# An antibody Fv against the ATG5 UblB domain of Paramecium

A phenylalanine sat in a loop of the target, flanked by an aspartate and an isoleucine. That loop belonged to the autophagy protein ATG5 UblB domain-containing protein from Paramecium, and our binder was an antibody Fv. All structures here were modeled, so every effect on binding is a prediction, not a measurement.

Target: MDDLSTIVEPISTLQKITFGEKFAEYQVLRCNHPGFLPLIIQIEALITGGCQMWFKMYLHQEILVGHLRDFLRKMLQNRFANIAQYKDNIALVVSDFIIIKFDVPLNEIYQKKAEKDGWLYITIAYDYQK

Starting design: VH: EVQLVESGGGLVQPGKSLKLSCEASGFTFSNSNMHWVRQAPGRGLESVAYIFFNGISTKYADAVKGRFTVSRDNAKNLLFLQMNILKSEDTAMYYCARIRDNKNYWGQGTMVTVSS VL: DIQMTQSPSSLPASLGDRVTINCQASQDIDEDLNWYQQKPGKAPKLLIYYANRLADGVPSRFSGSGSGRDSSFTISSLESEDIGSYYCQQVEELPLTFGPGTKLEIK

The predicted pose of the binder on its target:
Amino acid sequence: MDDLSTIVEPISTLQKITFGEKFAEYQVLRCNHPGFLPLIIQIEALITGGCQMWFKMYLHQEILVGHLRDFLRKMLQNRFANIAQYKDNIALVVSDFIIIKFDVPLNEIYQKKAEKDGWLYITIAYDYQK
Amino acid sequence: EVQLVESGGGLVQPGKSLKLSCEASGFTFSNSNMHWVRQAPGRGLESVAYIFFNGISTKYADAVKGRFTVSRDNAKNLLFLQMNILKSEDTAMYYCARIRDNKNYWGQGTMVTVSS
Amino acid sequence: DIQMTQSPSSLPASLGDRVTINCQASQDIDEDLNWYQQKPGKAPKLLIYYANRLADGVPSRFSGSGSGRDSSFTISSLESEDIGSYYCQQVEELPLTFGPGTKLEIK
Repeated sequence: MDDLSTIVEPISTLQKITFGEKFAEYQVLRCNHPGFLPLIIQIEALITGGCQMWFKMYLHQEILVGHLRDFLRKMLQNRFANIAQYKDNIALVVSDFIIIKFDVPLNEIYQKKAEKDGWLYITIAYDYQK
Repeated sequence: EVQLVESGGGLVQPGKSLKLSCEASGFTFSNSNMHWVRQAPGRGLESVAYIFFNGISTKYADAVKGRFTVSRDNAKNLLFLQMNILKSEDTAMYYCARIRDNKNYWGQGTMVTVSS
Repeated sequence: DIQMTQSPSSLPASLGDRVTINCQASQDIDEDLNWYQQKPGKAPKLLIYYANRLADGVPSRFSGSGSGRDSSFTISSLESEDIGSYYCQQVEELPLTFGPGTKLEIK
């Protein structure tokens, strides 16, 4: 159960999970593990080489956003062979916009951008440049 | 081809209600956050409402809070704006939009006129 | 809410001119800023996102710059098809907010 970073599911299954179910899980986390934040990581189809997918993470609120980015890039590179050559083009997107501040604690993003279910939704996307 | 098609606009008296719809195609609507943006004749653009991709979070402009409700039906690729207690200052072209990076799509708009 | 201002509000210009439009935010928005073109009777069209990135299919004569509170948008050589209104929009926090617009006209 605790190795949620390796469980990857089609995005359609995320959308079947109700607000109440996600909020209840958030409430349990708040009680049992103060200082940890619930994240839903969504992976764009270009990254997976197939369909859009998602998984959950629980991370300490003081982890720097840059450390999270580097961890996600490496984890996905190990899981999806097609992204090894494009890793520097992989960006984190929150609320539809690329994160450009990496020297801040995760909690700073969470307080601004978490949704009403208590979860911070981060999309891993391909960043196109000219 | 991405398309966003608004409908449901028209002439309505103050105090009455109107429901706008937006039909989306050409992208995965069910994982896209959506916006309603309006523009009064001869005026600038104004955000009206926002809804998260699974509907759990919404945000409204102060001028419409308590009167307008945004909702979505992901199975049908539909976005809605329920407008209650309409006022003359709500007269505007209403756009549905997806605002993300370079994946920024707008419909052609539907006109709402609130006049006695 | 983050308030956005634009200057100038109206900008008469000649074909071939270099045109610059400025946008200011009431607080730091980093590079979370879009620029739109709107022609009469049409929906807005994205030109620039993240302050300085061209949207797909947008000619290279359009550019943007800036960070923090101050941003600018430039057309290097005005063409007749560039007539219309231009809006900045902050995308740092909800509600997303637009500048009041700049009407670009031919002298």

Numbering runs sequentially along each chain, not by an antibody convention. Binder residues are labeled heavy or light.

## The loop around target Phe97

Round 1 tried light Y50L, and predicted affinity increased. In CDR-L2, tyrosine had packed against target Phe97 and Ile98 and hydrogen-bonded to the Ile98 backbone. Leucine kept only the Ile98 packing, but heavy Asp101 took up the other contacts, and the light Leu54 backbone bonded to target Gln129. The smaller side chain may have let its neighbors settle closer. This became the running best.

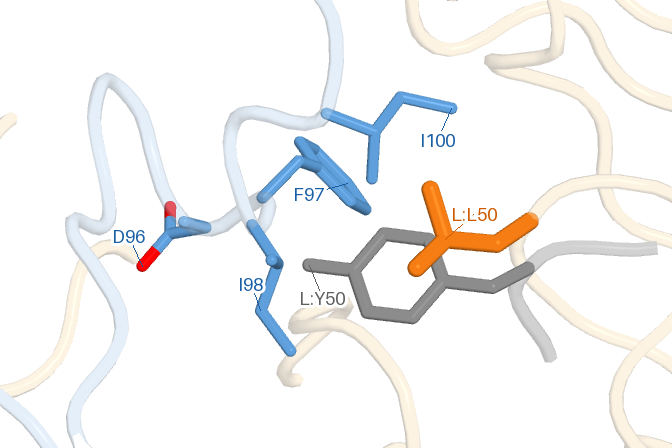
Light Y50L with target Asp96, Phe97, Ile98 and Ile100; in close-ups, the old side chain is gray, the new one orange and the target blue. Each close-up shows one of several predicted models, with close polar atoms joined by dashes; only those that persist from model to model count as bonds in the text.

Round 2 combined light L50Y+E92Y and ranked worse, so it was dropped. The restored tyrosine lay against target Ile100 instead of Ile98. In CDR-L3, light Tyr92 replaced a salt bridge to target Lys112 with a hydrogen bond and packing. This round alone could not divide the blame.

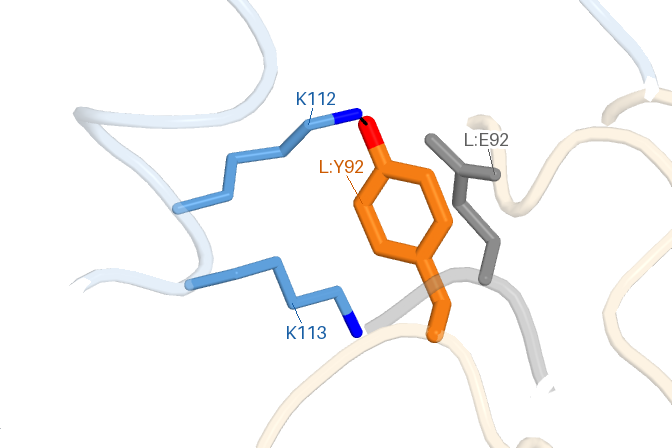
Light E92Y with target Lys112 and Lys113.

Round 3 made light E92Y alone, and predicted affinity was essentially unchanged. A hydrogen bond to target Lys112 apparently substituted for the salt bridge, while the backbone bond to target Lys113 survived. That pointed to light Tyr50 as the likely liability in round 2. The running best kept its glutamate.

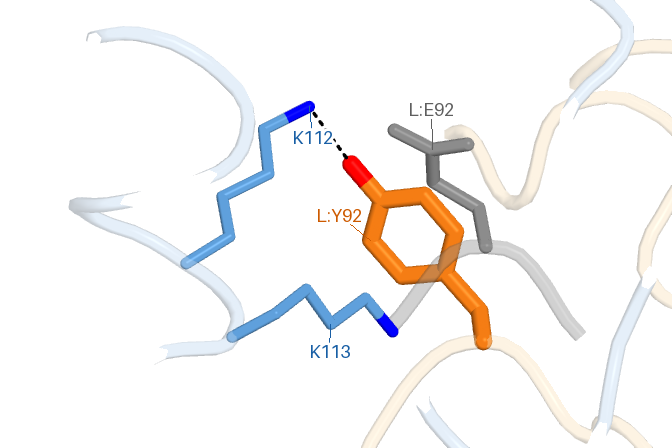
Light E92Y with target Lys112 and Lys113.

## Target Tyr121 and the CDR-H3 region

With heavy F52R in round 4, predicted affinity decreased sharply. This CDR-H2 phenylalanine had rested on target Glu115 and Tyr121; with arginine, the complex could not be placed reliably. Despite the acidic neighbor, a flexible, charged side chain seemed a poor substitute for a flat ring. Phenylalanine stayed.

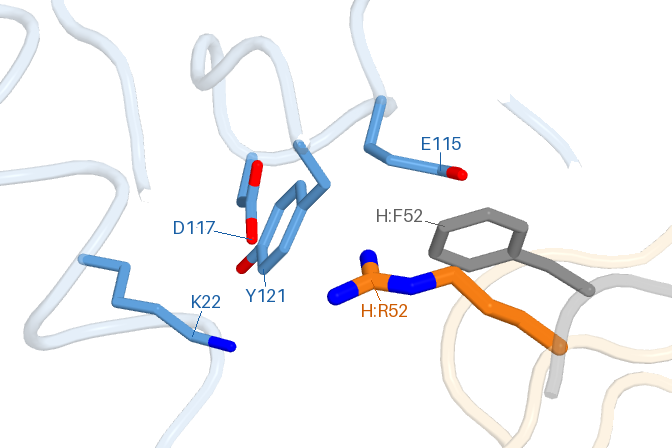
Heavy F52R with target Lys22, Glu115, Asp117 and Tyr121.

In round 5, heavy I99M+N102E outperformed the running best in silico and was carried forward. Within CDR-H3, isoleucine had packed on target Phe97, whereas methionine only grazed it and Asp96. Heavy Glu102 reached target Tyr128, where asparagine had made no lasting contact, and light Leu96 now met Phe97. Neither replacement could be credited separately.

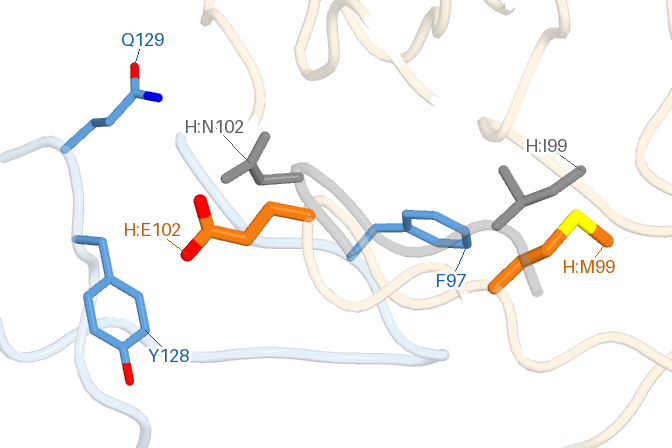
Heavy I99M+N102E with target Phe97, Tyr128 and Gln129.

Round 6 brought light D32N, which ranked better and was kept. The CDR-L1 aspartate had no stable partner, and asparagine merely brushed target Ile98, so contacts explained little. Perhaps removing a charge beside a hydrophobic patch lowered the cost of shedding water.

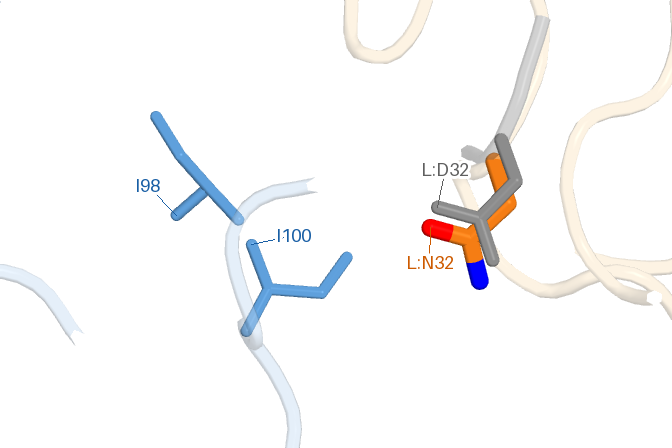
Light D32N with target Ile98 and Ile100.

## The surface around target Glu115

Heavy S57K, in round 7, was computed to be strongly unfavorable and was discarded. The CDR-H2 serine had hydrogen-bonded to target Glu115. Lysine packed against that glutamate and formed a salt bridge, so the contacts alone did not explain the loss. A small hydroxyl may simply have fitted better.

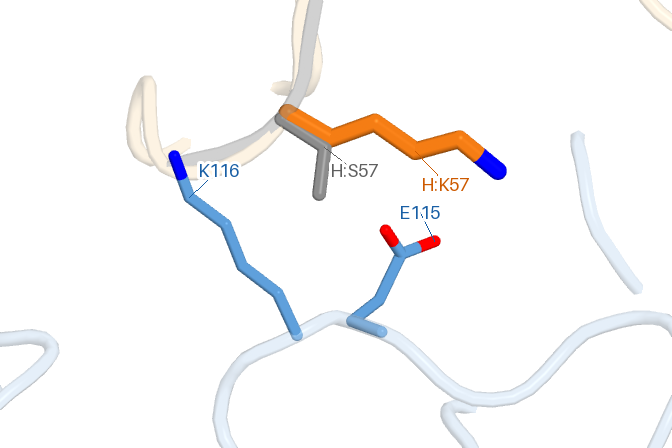
Heavy S57K with target Glu115 and Lys116.

Round 8 tried heavy S57P, and predicted affinity was lower. Proline packed on target Glu115 and Lys116 but could not donate serine's hydrogen bond. Heavy Tyr50 bonded to Glu115 instead, while heavy Ile56 lost touch with target Asp117. The rearrangement apparently fell short, and serine remained.

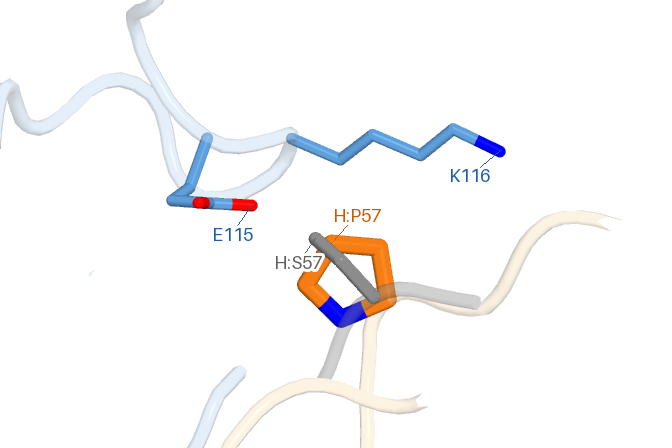
Heavy S57P with target Glu115 and Lys116.

In round 9, heavy F52V underperformed badly in silico and was set aside. Valine still touched target Glu115 but no longer reached Tyr121. Together with the arginine result, this suggested that the position needed the ring's reach and shape, beyond hydrophobicity alone.

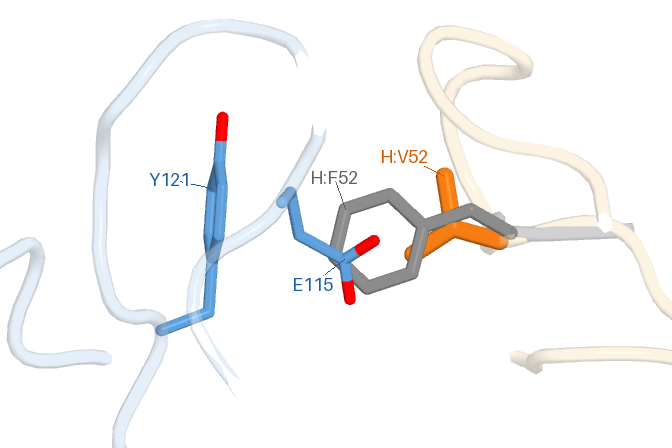
Heavy F52V with target Glu115 and Tyr121.

## Polar contacts around the site

Light Y49Q, in round 10, ranked about level with the running best and was not adopted. This framework tyrosine had packed against target Gln129 and hydrogen-bonded to it, while glutamine held no consistent contact. Those interactions, near the end of the target chain, seemed to contribute little.

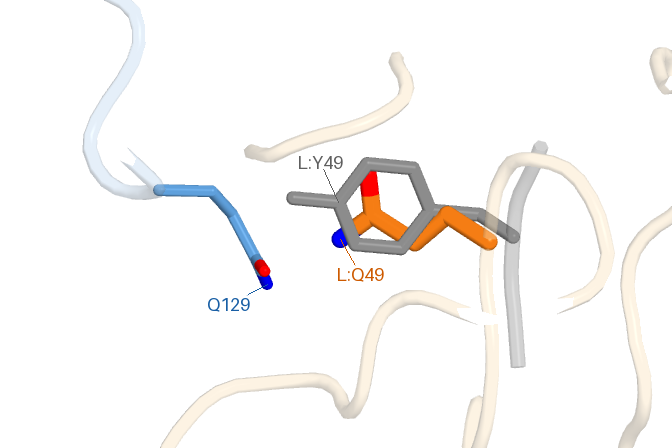
Light Y49Q with target Gln129.

Round 11 introduced heavy S57R, and predicted affinity was far lower. Like lysine, arginine traded serine's hydrogen bond for a salt bridge with target Glu115. Complementary charge apparently could not make up for losing the compact serine, which we retained.

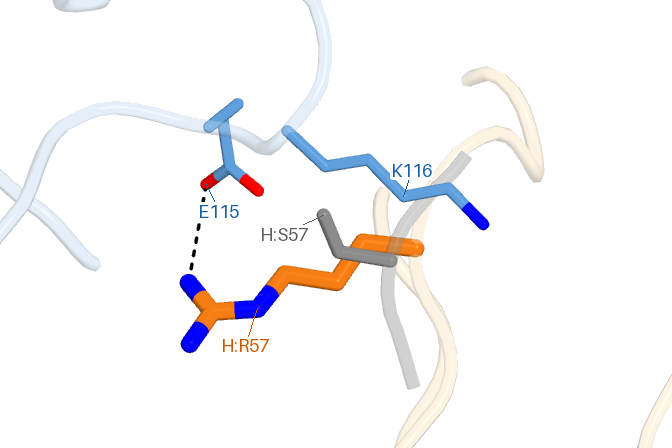
Heavy S57R with target Glu115 and Lys116.

Round 12, heavy N31G, ranked worse and was dropped. The CDR-H1 asparagine had hydrogen-bonded to target Gln42 and Gln52, amide to amide, and glycine had no side chain to do so. A bond gained between heavy Ser57 and the target Lys116 backbone apparently did not compensate.

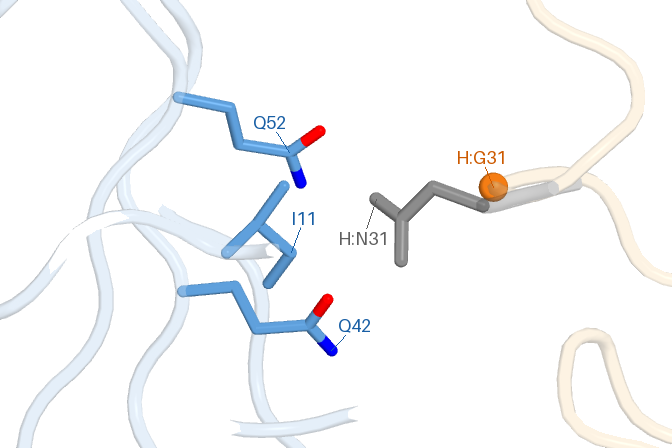
Heavy N31G with target Ile11, Gln42 and Gln52.

## Target Asp96 and the heavy-chain loops

For heavy N33P+S57V in round 13, predicted affinity decreased steeply, and the pair was discarded. The CDR-H1 asparagine had packed on and hydrogen-bonded to target Asp96, and the serine had bonded to target Glu115. Neither new side chain could donate such a bond, and no dependable binding arrangement emerged. Either replacement, or both, could have been responsible.

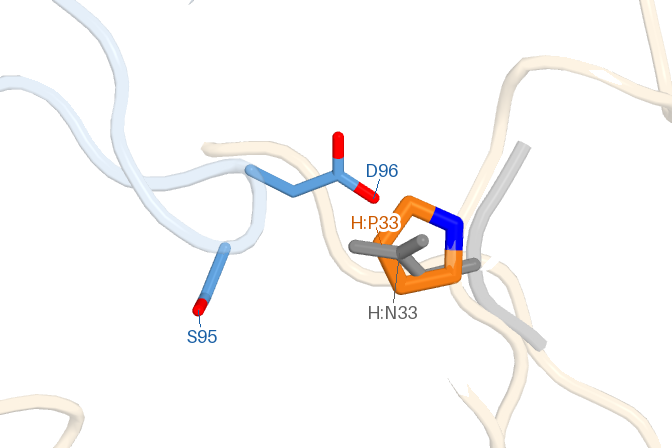
Heavy N33P with target Ser95 and Asp96.

Heavy D101V, in round 14, was computed to be favorable and became the running best. The CDR-H3 aspartate had packed on target Phe97 and Ile98 and bonded to the Ile98 backbone. Valine packed on target Val93 and Ile98 and kept the backbone-to-backbone bond with target Asp96, while heavy Arg100 gained a salt bridge to Asp96. A nonpolar side chain plausibly suited this patch better than a charge beside another acid.

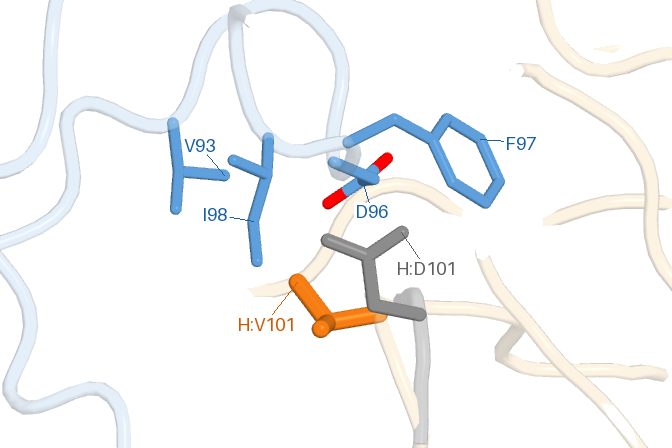
Heavy D101V with target Val93, Asp96, Phe97 and Ile98.

Round 15 tested heavy N33D, which ranked far worse and was not kept. The asparagine had hydrogen-bonded to target Asp96; with aspartate, the modeled placement became uncertain. The two are nearly the same shape, so the likely cause was losing the hydrogen-bond donor, compounded by facing one acid with another.

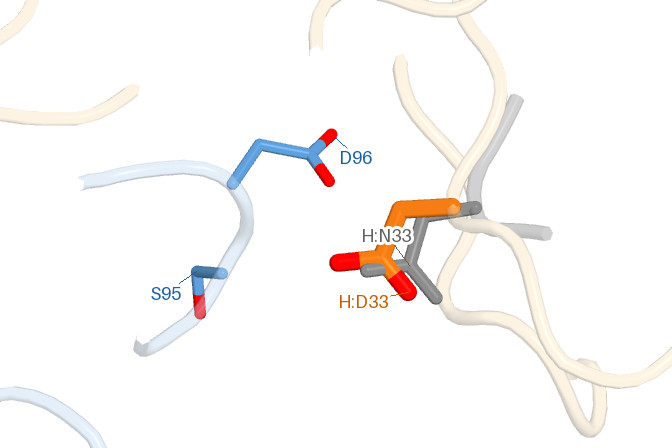
Heavy N33D with target Ser95 and Asp96.

In round 16, heavy S30N+I56K underperformed in silico, leaving the running best in place. The CDR-H1 serine's hydrogen bond to target Gln15 disappeared. In CDR-H2, isoleucine had packed on target Phe19, Glu115 and Asp117, whereas lysine only skimmed target Lys116. Both positions lost contacts, and their shares could not be separated.

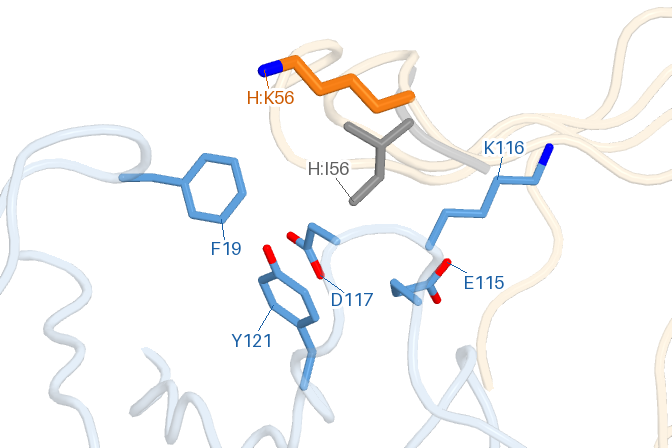
Heavy I56K with target Phe19, Glu115, Lys116, Asp117 and Tyr121.

## What this target wants

The overall best came from round 14, carrying heavy I99M+D101V+N102E and light D32N+Y50L. It ranked far better than the start, with a confidently predicted interface.

Final design: VH: EVQLVESGGGLVQPGKSLKLSCEASGFTFSNSNMHWVRQAPGRGLESVAYIFFNGISTKYADAVKGRFTVSRDNAKNLLFLQMNILKSEDTAMYYCARMRVEKNYWGQGTMVTVSS VL: DIQMTQSPSSLPASLGDRVTINCQASQDIDENLNWYQQKPGKAPKLLIYLANRLADGVPSRFSGSGSGRDSSFTISSLESEDIGSYYCQQVEELPLTFGPGTKLEIK

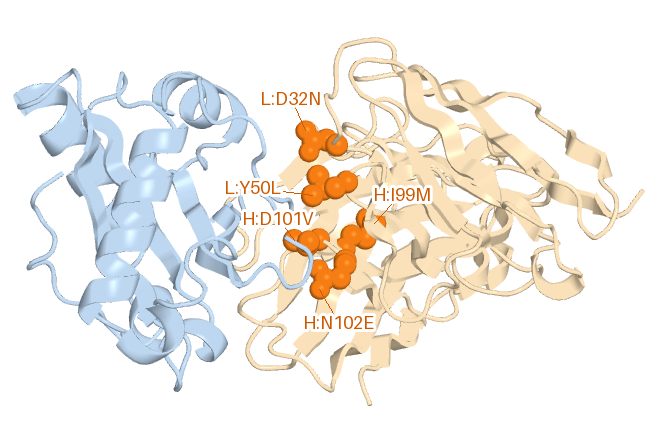
The final complex, with the target pale blue, the binder pale orange and side chains that differ from the start as orange spheres.

The predictions favored compact nonpolar side chains on the target's hydrophobic patch: heavy Val101 against Val93 and Ile98, and light Leu50 against Ile98 and Ile100, with light Val91 and Leu96 covering Phe97. Nearby, neutral light Asn32 was preferred to aspartate. Heavy Met99 and Glu102 were supported only as a pair.

Elsewhere, they favored keeping an aromatic ring at heavy 52 against target Tyr121, a small hydroxyl at heavy 57 beside target Glu115, and neutral amides at heavy 31 and 33, facing the target's glutamines and Asp96, respectively. Heavy Arg100 bridged target Glu44 and Asp96, though it was never varied. Light 49 and 92 each tolerated the replacement tried.

The predictions argued against an acid at heavy 33, arginine or valine at heavy 52, proline or a long basic side chain at heavy 57, and changing heavy Ser30 and Ile56 together to asparagine and lysine. On this surface, fit appeared to matter more than an added salt bridge.